User: The target is a Cupin 2 conserved barrel domain-containing protein from Actinomycetes: MDKKSLTAAARQQLKLAASATSGRSSQTLYGGHTHSLRQTLIALTAGQSLAEHETHGEATLQVLTGTLILICGTNEWKGSPGDLLVIPSARHSVKAIDDAVFLLTVAK

The starting binder is a nanobody: QVQLVETGGGLVQPGGSLRLSCAASLFFFWAHDMGWARQVPGKGLEWVSRISYQGNPTYQDSVKGRFTISRDNAKSTVYLQMNSLKPEDTAVYYCAKERVRYRRPSYLWGQGTQVTVSS

Predicted complex (target, then binder):
Amino acid sequence: MDKKSLTAAARQQLKLAASATSGRSSQTLYGGHTHSLRQTLIALTAGQSLAEHETHGEATLQVLTGTLILICGTNEWKGSPGDLLVIPSARHSVKAIDDAVFLLTVAK
Amino acid sequence: QVQLVETGGGLVQPGGSLRLSCAASLFFFWAHDMGWARQVPGKGLEWVSRISYQGNPTYQDSVKGRFTISRDNAKSTVYLQMNSLKPEDTAVYYCAKERVRYRRPSYLWGQGTQVTVSS
Repeated sequence: MDKKSLTAAARQQLKLAASATSGRSSQTLYGGHTHSLRQTLIALTAGQSLAEHETHGEATLQVLTGTLILICGTNEWKGSPGDLLVIPSARHSVKAIDDAVFLLTVAK
Repeated sequence: QVQLVETGGGLVQPGGSLRLSCAASLFFFWAHDMGWARQVPGKGLEWVSRISYQGNPTYQDSVKGRFTISRDNAKSTVYLQMNSLKPEDTAVYYCAKERVRYRRPSYLWGQGTQVTVSS
């Protein structure tokens, strides 16, 4: 039985993002070759963004710290700590409004 | 769809002033960097001024000290106060909204408003 503290991992990931030139960091917490589920912890310093992506399965974004917006076409959704955002299957991007950490879950 | 509507252009004599407004809708205005660019006759499009989502302005050297960009998040509006206007400021002025992209900065533009500075 594996256990991971999201609180501790989020603090570490944000420190890594703050020291990175890009202002971004990530760590896959669960998943891999034989798994259909993947969970990646992502940290963005304020104003940084993730590029437009398109997911080919079901995906969610759970906000752990900070505030962000999820952008898909002309639609936008605000995420605050404790929010779960269901990611649309279309192309999307994320912008951090303040220093933010979120857990991205993708199935398939 | 994102909409950016510029107003406040017109004809003004050298040394005069104009205030441009850009009313924005259909996105979270408070979350995005905004700006102004201009299309000078016979030349390409050039940046005039930008303002970050946090309110930090930047300016092209030729307008610094004469132009002031500001934003009002409650009204979803970005402004360009243009003082001490010169004939070379004659252009179509476009409001700009950042597009959140990974590789290159990209912007969405409004329809533009004409500013003409002449005697």

Where does it sit?

Expert: Mainly against the target's strands, around I69, I71, E76 to K78, and K95, and the loop residue I97. All three of the nanobody's binding loops, CDR1 to CDR3, take part. Numbering is sequential along each chain, not an antibody scheme. Every structure and binding outcome here is computed, not measured.

User: The first round changes the binder's H to K at position 32 and R to N at position 101. Should we expect an improvement?

Expert: H32 in CDR1 rests against target E76 and hydrogen-bonds to it, while R101 in CDR3 grazes target S49. No, expect a steep decline. No reliable complex is predicted. Lysine may fit less well than histidine's ring despite E76's negative charge, but neither substitution is isolated.

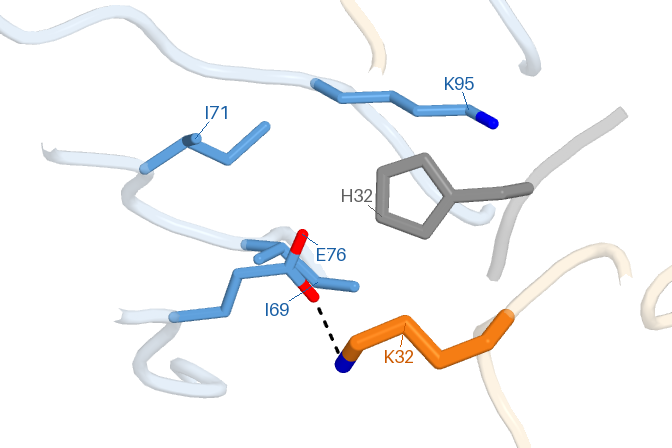
H to K at position 32, old side chain gray and new orange, with target I69, I71, E76 and K95 in blue. These views use one predicted model apiece and draw its polar contacts as dashes; some don't hold up in repeat predictions, and the text doesn't count them.

User: Is a variant with L to F at position 26, H to T at position 32 and V to I at position 100 expected to outperform the start?

Expert: L26 in CDR1 brushes target T74, H32 bonds to target E76, and V100 in CDR3 lies against target I71 and K95. It is predicted to underperform badly, so the start remains the running best. The variant's placement is uncertain. Losing H32 is a shared suspect with the previous round, though the larger isoleucine could also contribute.

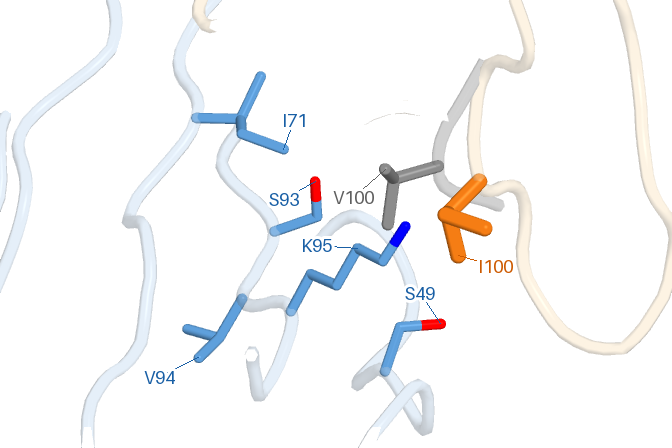
V to I at position 100, laid onto the earlier pose, with target S49, I71, S93, V94 and K95.

User: Are Y to F at position 53, Q to R at position 54 and R to I at position 99 predicted to bring stronger binding?

Expert: Y53 in CDR2 lies against target G47, K95 and I97, hydrogen-bonding to the backbones of G47 and I97. Binder Q54 and R99 have no consistent contact. Yes, stronger binding is predicted, and this becomes the running best. F53 keeps the packing without the hydrogen bonds, and I99 still has no steady partner. R54 bonds to the target's I97 backbone and forms a salt bridge with its D98, while binder R101 gains one with target E52. These charge pairs may explain the gain, though no substitution earns sole credit.

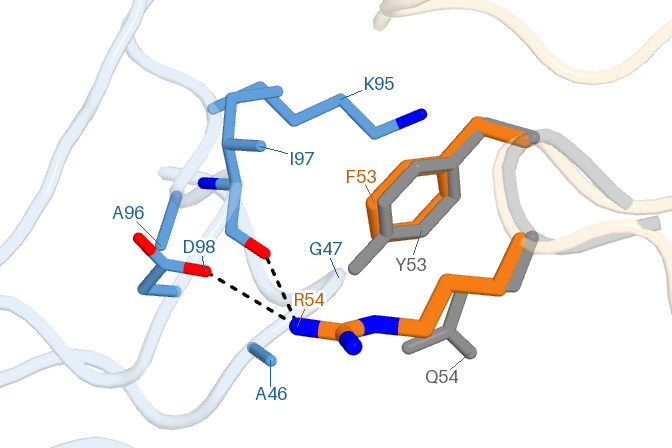
Y to F at position 53 and Q to R at position 54, with target G47, K95, I97 and D98.

User: Is binding expected to be lost with F to L at position 28 and Y to T at position 102?

Expert: F28 in CDR1 spreads over target I69, E76, W77 and K78, with a backbone hydrogen bond to E76. Y102 in CDR3 leans on target A51. No, predicted binding is about the same, and the running best stands. L28 keeps only the E76 contacts, T102 skims A51, and the R101 salt bridge disappears. Binder W30 now reaches target I69, perhaps compensating for the smaller leucine.

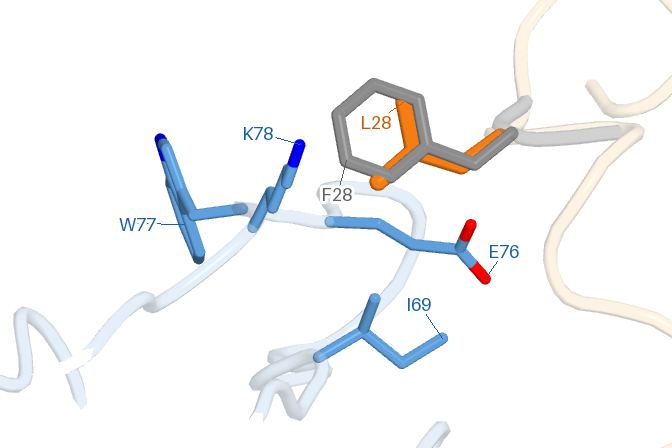
F to L at position 28, with target I69, E76, W77 and K78.

User: Rate V to F at position 100 together with R to S at position 101.

Expert: V100 touches target I71 and K95, and R101 pairs with target E52. The prediction rates this very harmful. F100 adds contacts with target S49 and S93, while S101 makes no lasting contact. The ring may crowd the site, or serine may give up the salt bridge for nothing in return.

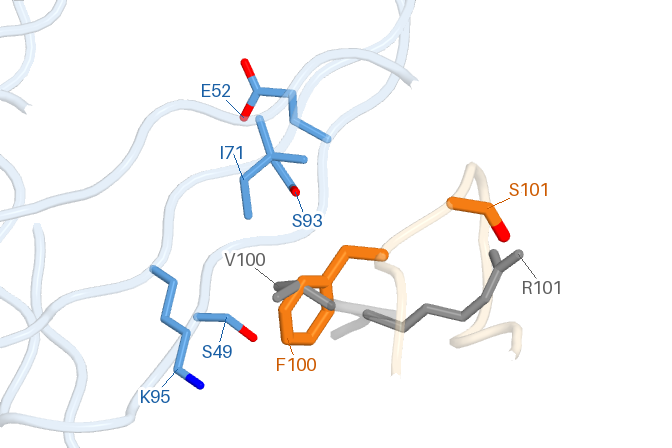
V to F at position 100 and R to S at position 101, with target S49, E52, I71, S93 and K95.

User: If we introduce D to G at position 33, should we expect the binder to improve?

Expert: D33 in CDR1 forms a salt bridge with target K95. No, expect a large decline. The binder has no dependable pose. Since this substitution comes alone, the aspartate probably matters as a partner for the lysine's charge, although glycine may also loosen the loop.

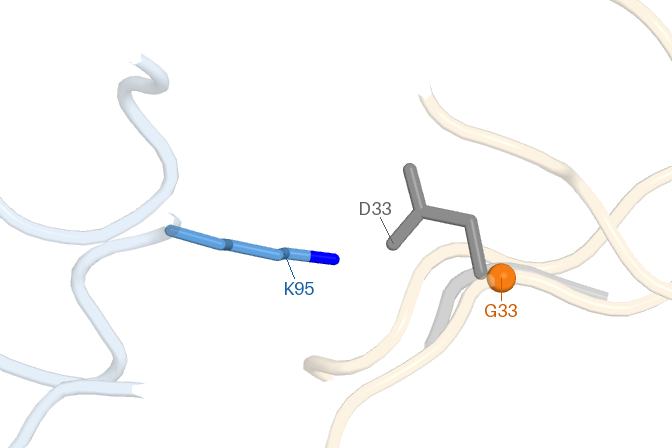
D to G at position 33, with target K95.

User: Is it correct that F to W at position 28 with A to I at position 31 is predicted to beat the running best?

Expert: F28 covers the target's I69 and E76 to K78. A31 in CDR1 nestles against target I69 and makes a backbone hydrogen bond to target K95. No, the variant is predicted to fall far short. No clear binding arrangement emerges. Both side chains grow beside I69, so either could cause crowding.

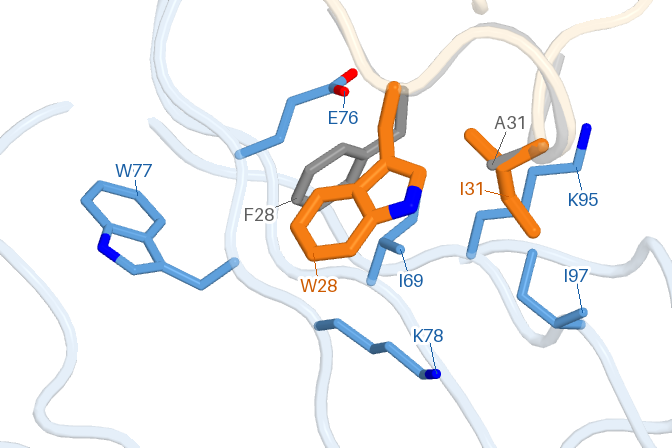
F to W at position 28 and A to I at position 31, laid onto the earlier pose, with target I69, E76 and K95.

User: Do A to Y at position 31, D to Y at position 33 and R to N at position 54 strengthen predicted binding?

Expert: A31 meets target I69 and K95, D33 pairs with that lysine, and R54 engages target I97 and D98. No, modelled binding weakens sharply. The new contacts cannot be assigned. Removing D33 could be enough, so this says little about the other substitutions.

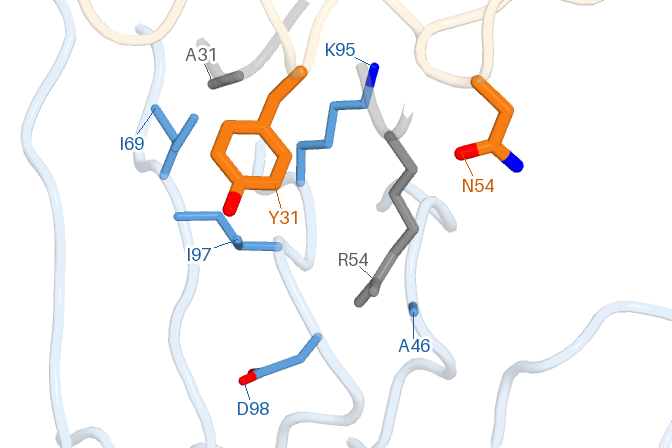
A to Y at position 31 and R to N at position 54, with target I69, K95, I97 and D98.

User: Is modelled binding lost with D to W at position 33?

Expert: D33 offers its negative charge to target K95. Yes, predicted binding declines greatly, and no convincing complex forms. Tiny glycine and bulky tryptophan both fare poorly here, which points to the missing charge more than to size.

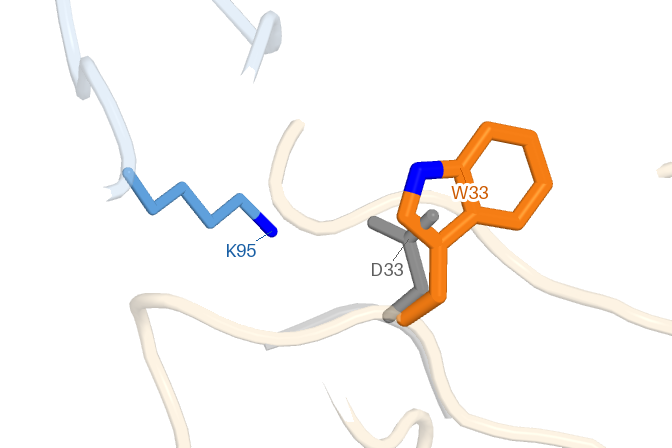
D to W at position 33, with target K95.

User: How would you rate L to R at position 26, D to I at position 33 and R to N at position 54?

Expert: L26 lightly touches target T74, D33 pairs with target K95, and R54 reaches target I97 and D98. Expect this to be very harmful. The pose is unresolved. Isoleucine cannot balance the lysine's charge, which again offers a likely explanation.

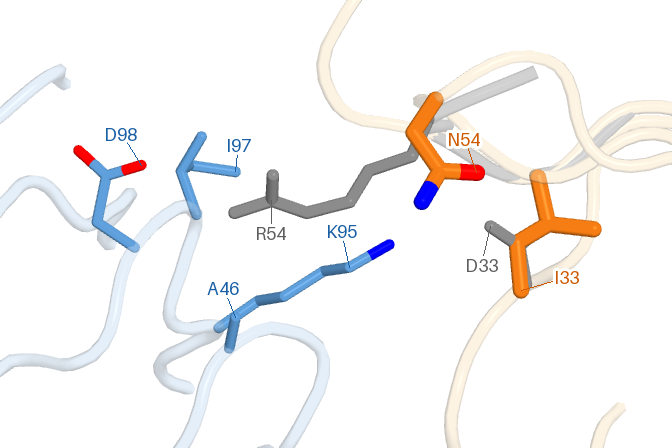
R to N at position 54 and D to I at position 33, laid onto the earlier pose, with target K95, I97 and D98.

User: Should we expect an improvement from R to G at position 101?

Expert: R101 makes a salt bridge with target E52. Yes, improvement is expected, and the substitution joins the running best. G101 replaces the salt bridge with a hydrogen bond between its own backbone and that of E52. Glycine allows backbone angles that other residues resist, which may let CDR3 settle against this target loop.

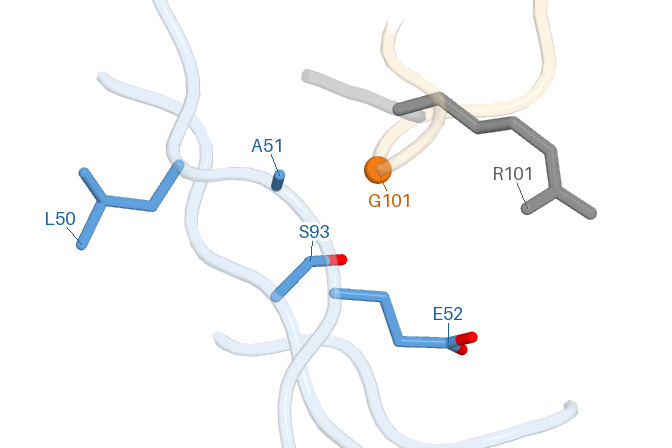
R to G at position 101, with target L50, A51, E52 and S93.

User: Is the variant with L to I at position 26, F to L at position 53 and Y to N at position 102 expected to outperform that design?

Expert: F53 rests on target G47, K95 and I97, while L26 and Y102 only graze target T74 and E52, respectively. No, it is predicted to do far worse, without a trustworthy pose. Leucine may cover the surface less well than a flat ring, although the other substitutions could affect loop shape.

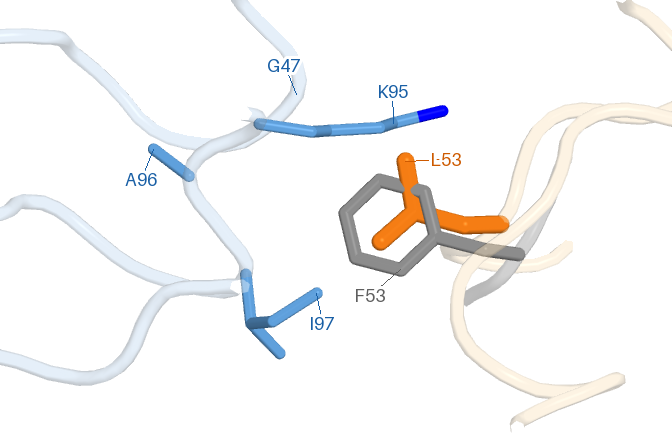
F to L at position 53, with target G47, K95, A96 and I97.

User: Is stronger binding predicted with W to M at position 30 and G to L at position 101?

Expert: W30 in CDR1 lies against target K78 and I97, and G101 bonds to the target's E52 backbone. No, computed binding is much weaker. The binder cannot be placed with confidence. Methionine lacks tryptophan's broad face and leucine restricts the backbone, so either might be responsible.

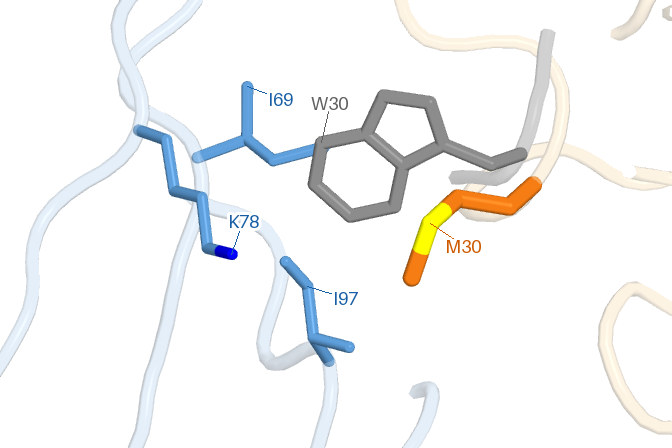
W to M at position 30, with target I69, K78 and I97.

User: Is a loss of binding expected with L to F at position 26 and F to Y at position 53?

Expert: L26 brushes target T74, and F53 covers target G47, K95 and I97. No, a gain is predicted, and both substitutions enter the running best. Y53 keeps the packing and restores the hydrogen bonds to the G47 and I97 backbones, while F26 has no persistent contact. The tyrosine hydroxyl is the likelier cause, though an indirect effect of F26 remains possible.

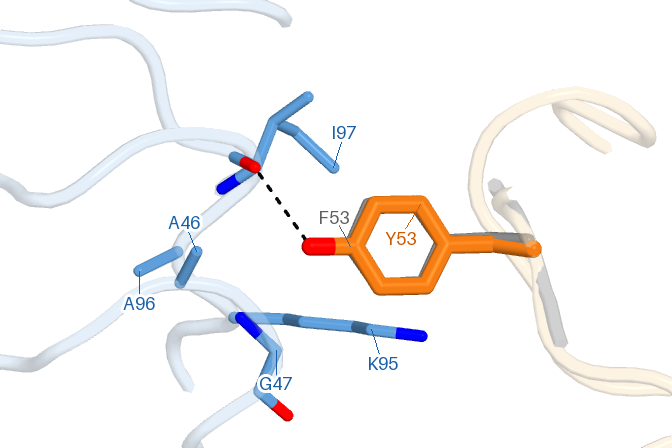
F to Y at position 53, with target A46, G47, K95, A96 and I97.

User: Rate F to V at position 27, F to Y at position 28 and R to N at position 54.

Expert: F27 just reaches target E76, F28 sits across target I69 and E76 to K78, and R54 bonds to the target's I97 backbone. Very harmful, according to the prediction. With no settled pose, the contacts cannot show which substitution is responsible.

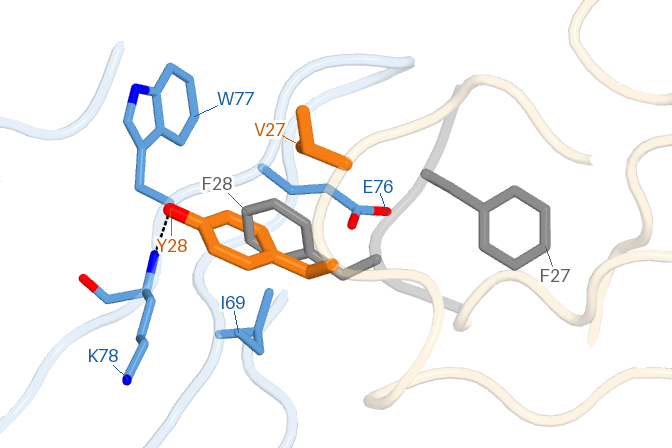
F to Y at position 28 and F to V at position 27, with target I69, E76, W77 and K78.

User: With A to Y at position 31 and R to Y at position 54, should we expect the binder to improve?

Expert: A31 fits against target I69 and K95, and R54 bonds to target I97. No, expect a severe decline. The complex is too uncertain to read. Every variant that enlarges A31 fares badly, suggesting limited room, but each also carries other substitutions.

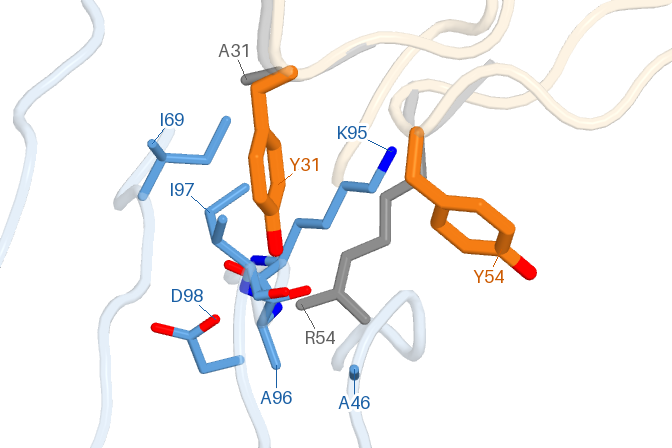
A to Y at position 31 and R to Y at position 54, laid onto the earlier pose, with target I69, K95, I97 and D98.

User: Is it correct that F to Q at position 28 is expected to outperform the running best?

Expert: F28 contacts target I69, E76, W77 and K78. No, the variant is predicted to underperform by a wide margin. Q28 retains the I69 and E76 contacts, including the backbone hydrogen bond, but loses W77 and K78. Leucine also loses those in a variant that holds level, so glutamine's polarity beside the nonpolar I69 seems the better explanation.

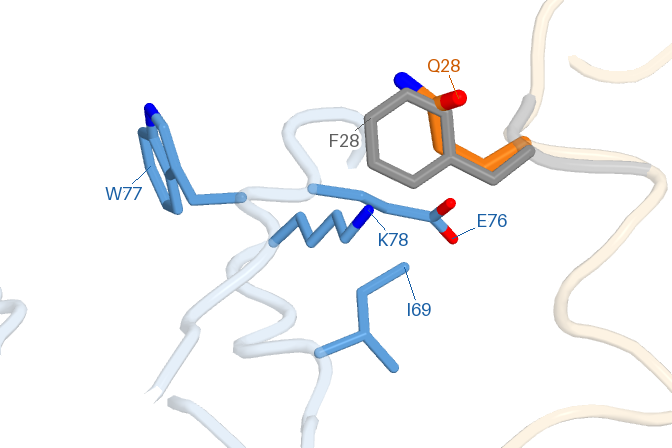
F to Q at position 28, with target I69, E76, W77 and K78.

User: Are Y to W at position 53, E to W at position 98 and G to M at position 101 predicted to bring stronger binding?

Expert: Y53 bonds to target G47 and I97, E98 in CDR3 forms a salt bridge with target K95, and G101 bonds to target E52. No, predicted binding weakens greatly. No credible pose remains. A hydroxyl, a charge and a flexible backbone go together, and any of those losses could matter.

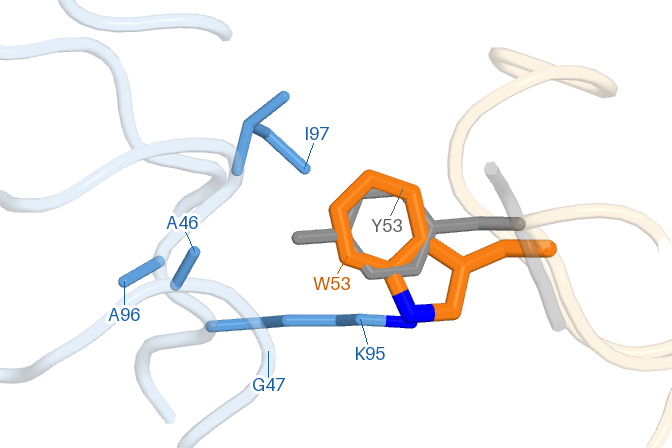
Y to W at position 53, with target A46, G47, K95, A96 and I97.

User: Which design is best overall?

Expert: The one carrying L to F at position 26, Q to R at position 54, R to I at position 99 and R to G at position 101, with tyrosine back at 53. It is predicted to bind far better than the start, with a confidently modelled interface.

Its sequence is: QVQLVETGGGLVQPGGSLRLSCAASFFFFWAHDMGWARQVPGKGLEWVSRISYRGNPTYQDSVKGRFTISRDNAKSTVYLQMNSLKPEDTAVYYCAKEIVGYRRPSYLWGQGTQVTVSS

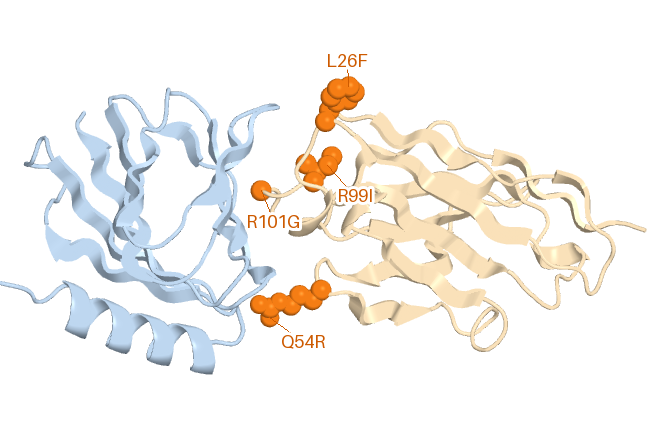
The whole final complex, target pale blue and binder pale orange, with side chains that differ from the start as orange spheres.

User: What does this target want from a binder?

Expert: The predictions favor acidic partners for target K95, supplied by binder D33 and E98; a hydrophobic side chain at 28 against the strands around target I69 and E76; and glycine at 101, bonding to the target's E52 backbone. Single substitutions support the choices at 28, 33 and 101.

Combined substitutions more tentatively favor tyrosine at 53 and arginine at 54 for hydrogen bonds to the target backbone, along with the binder's broad W30, small A31, hydrogen-bonding H32 and compact V100. The predictions argue against removing the charge at 33, putting a polar residue at 28 and, less certainly, adding bulk at 31, 100 or 101.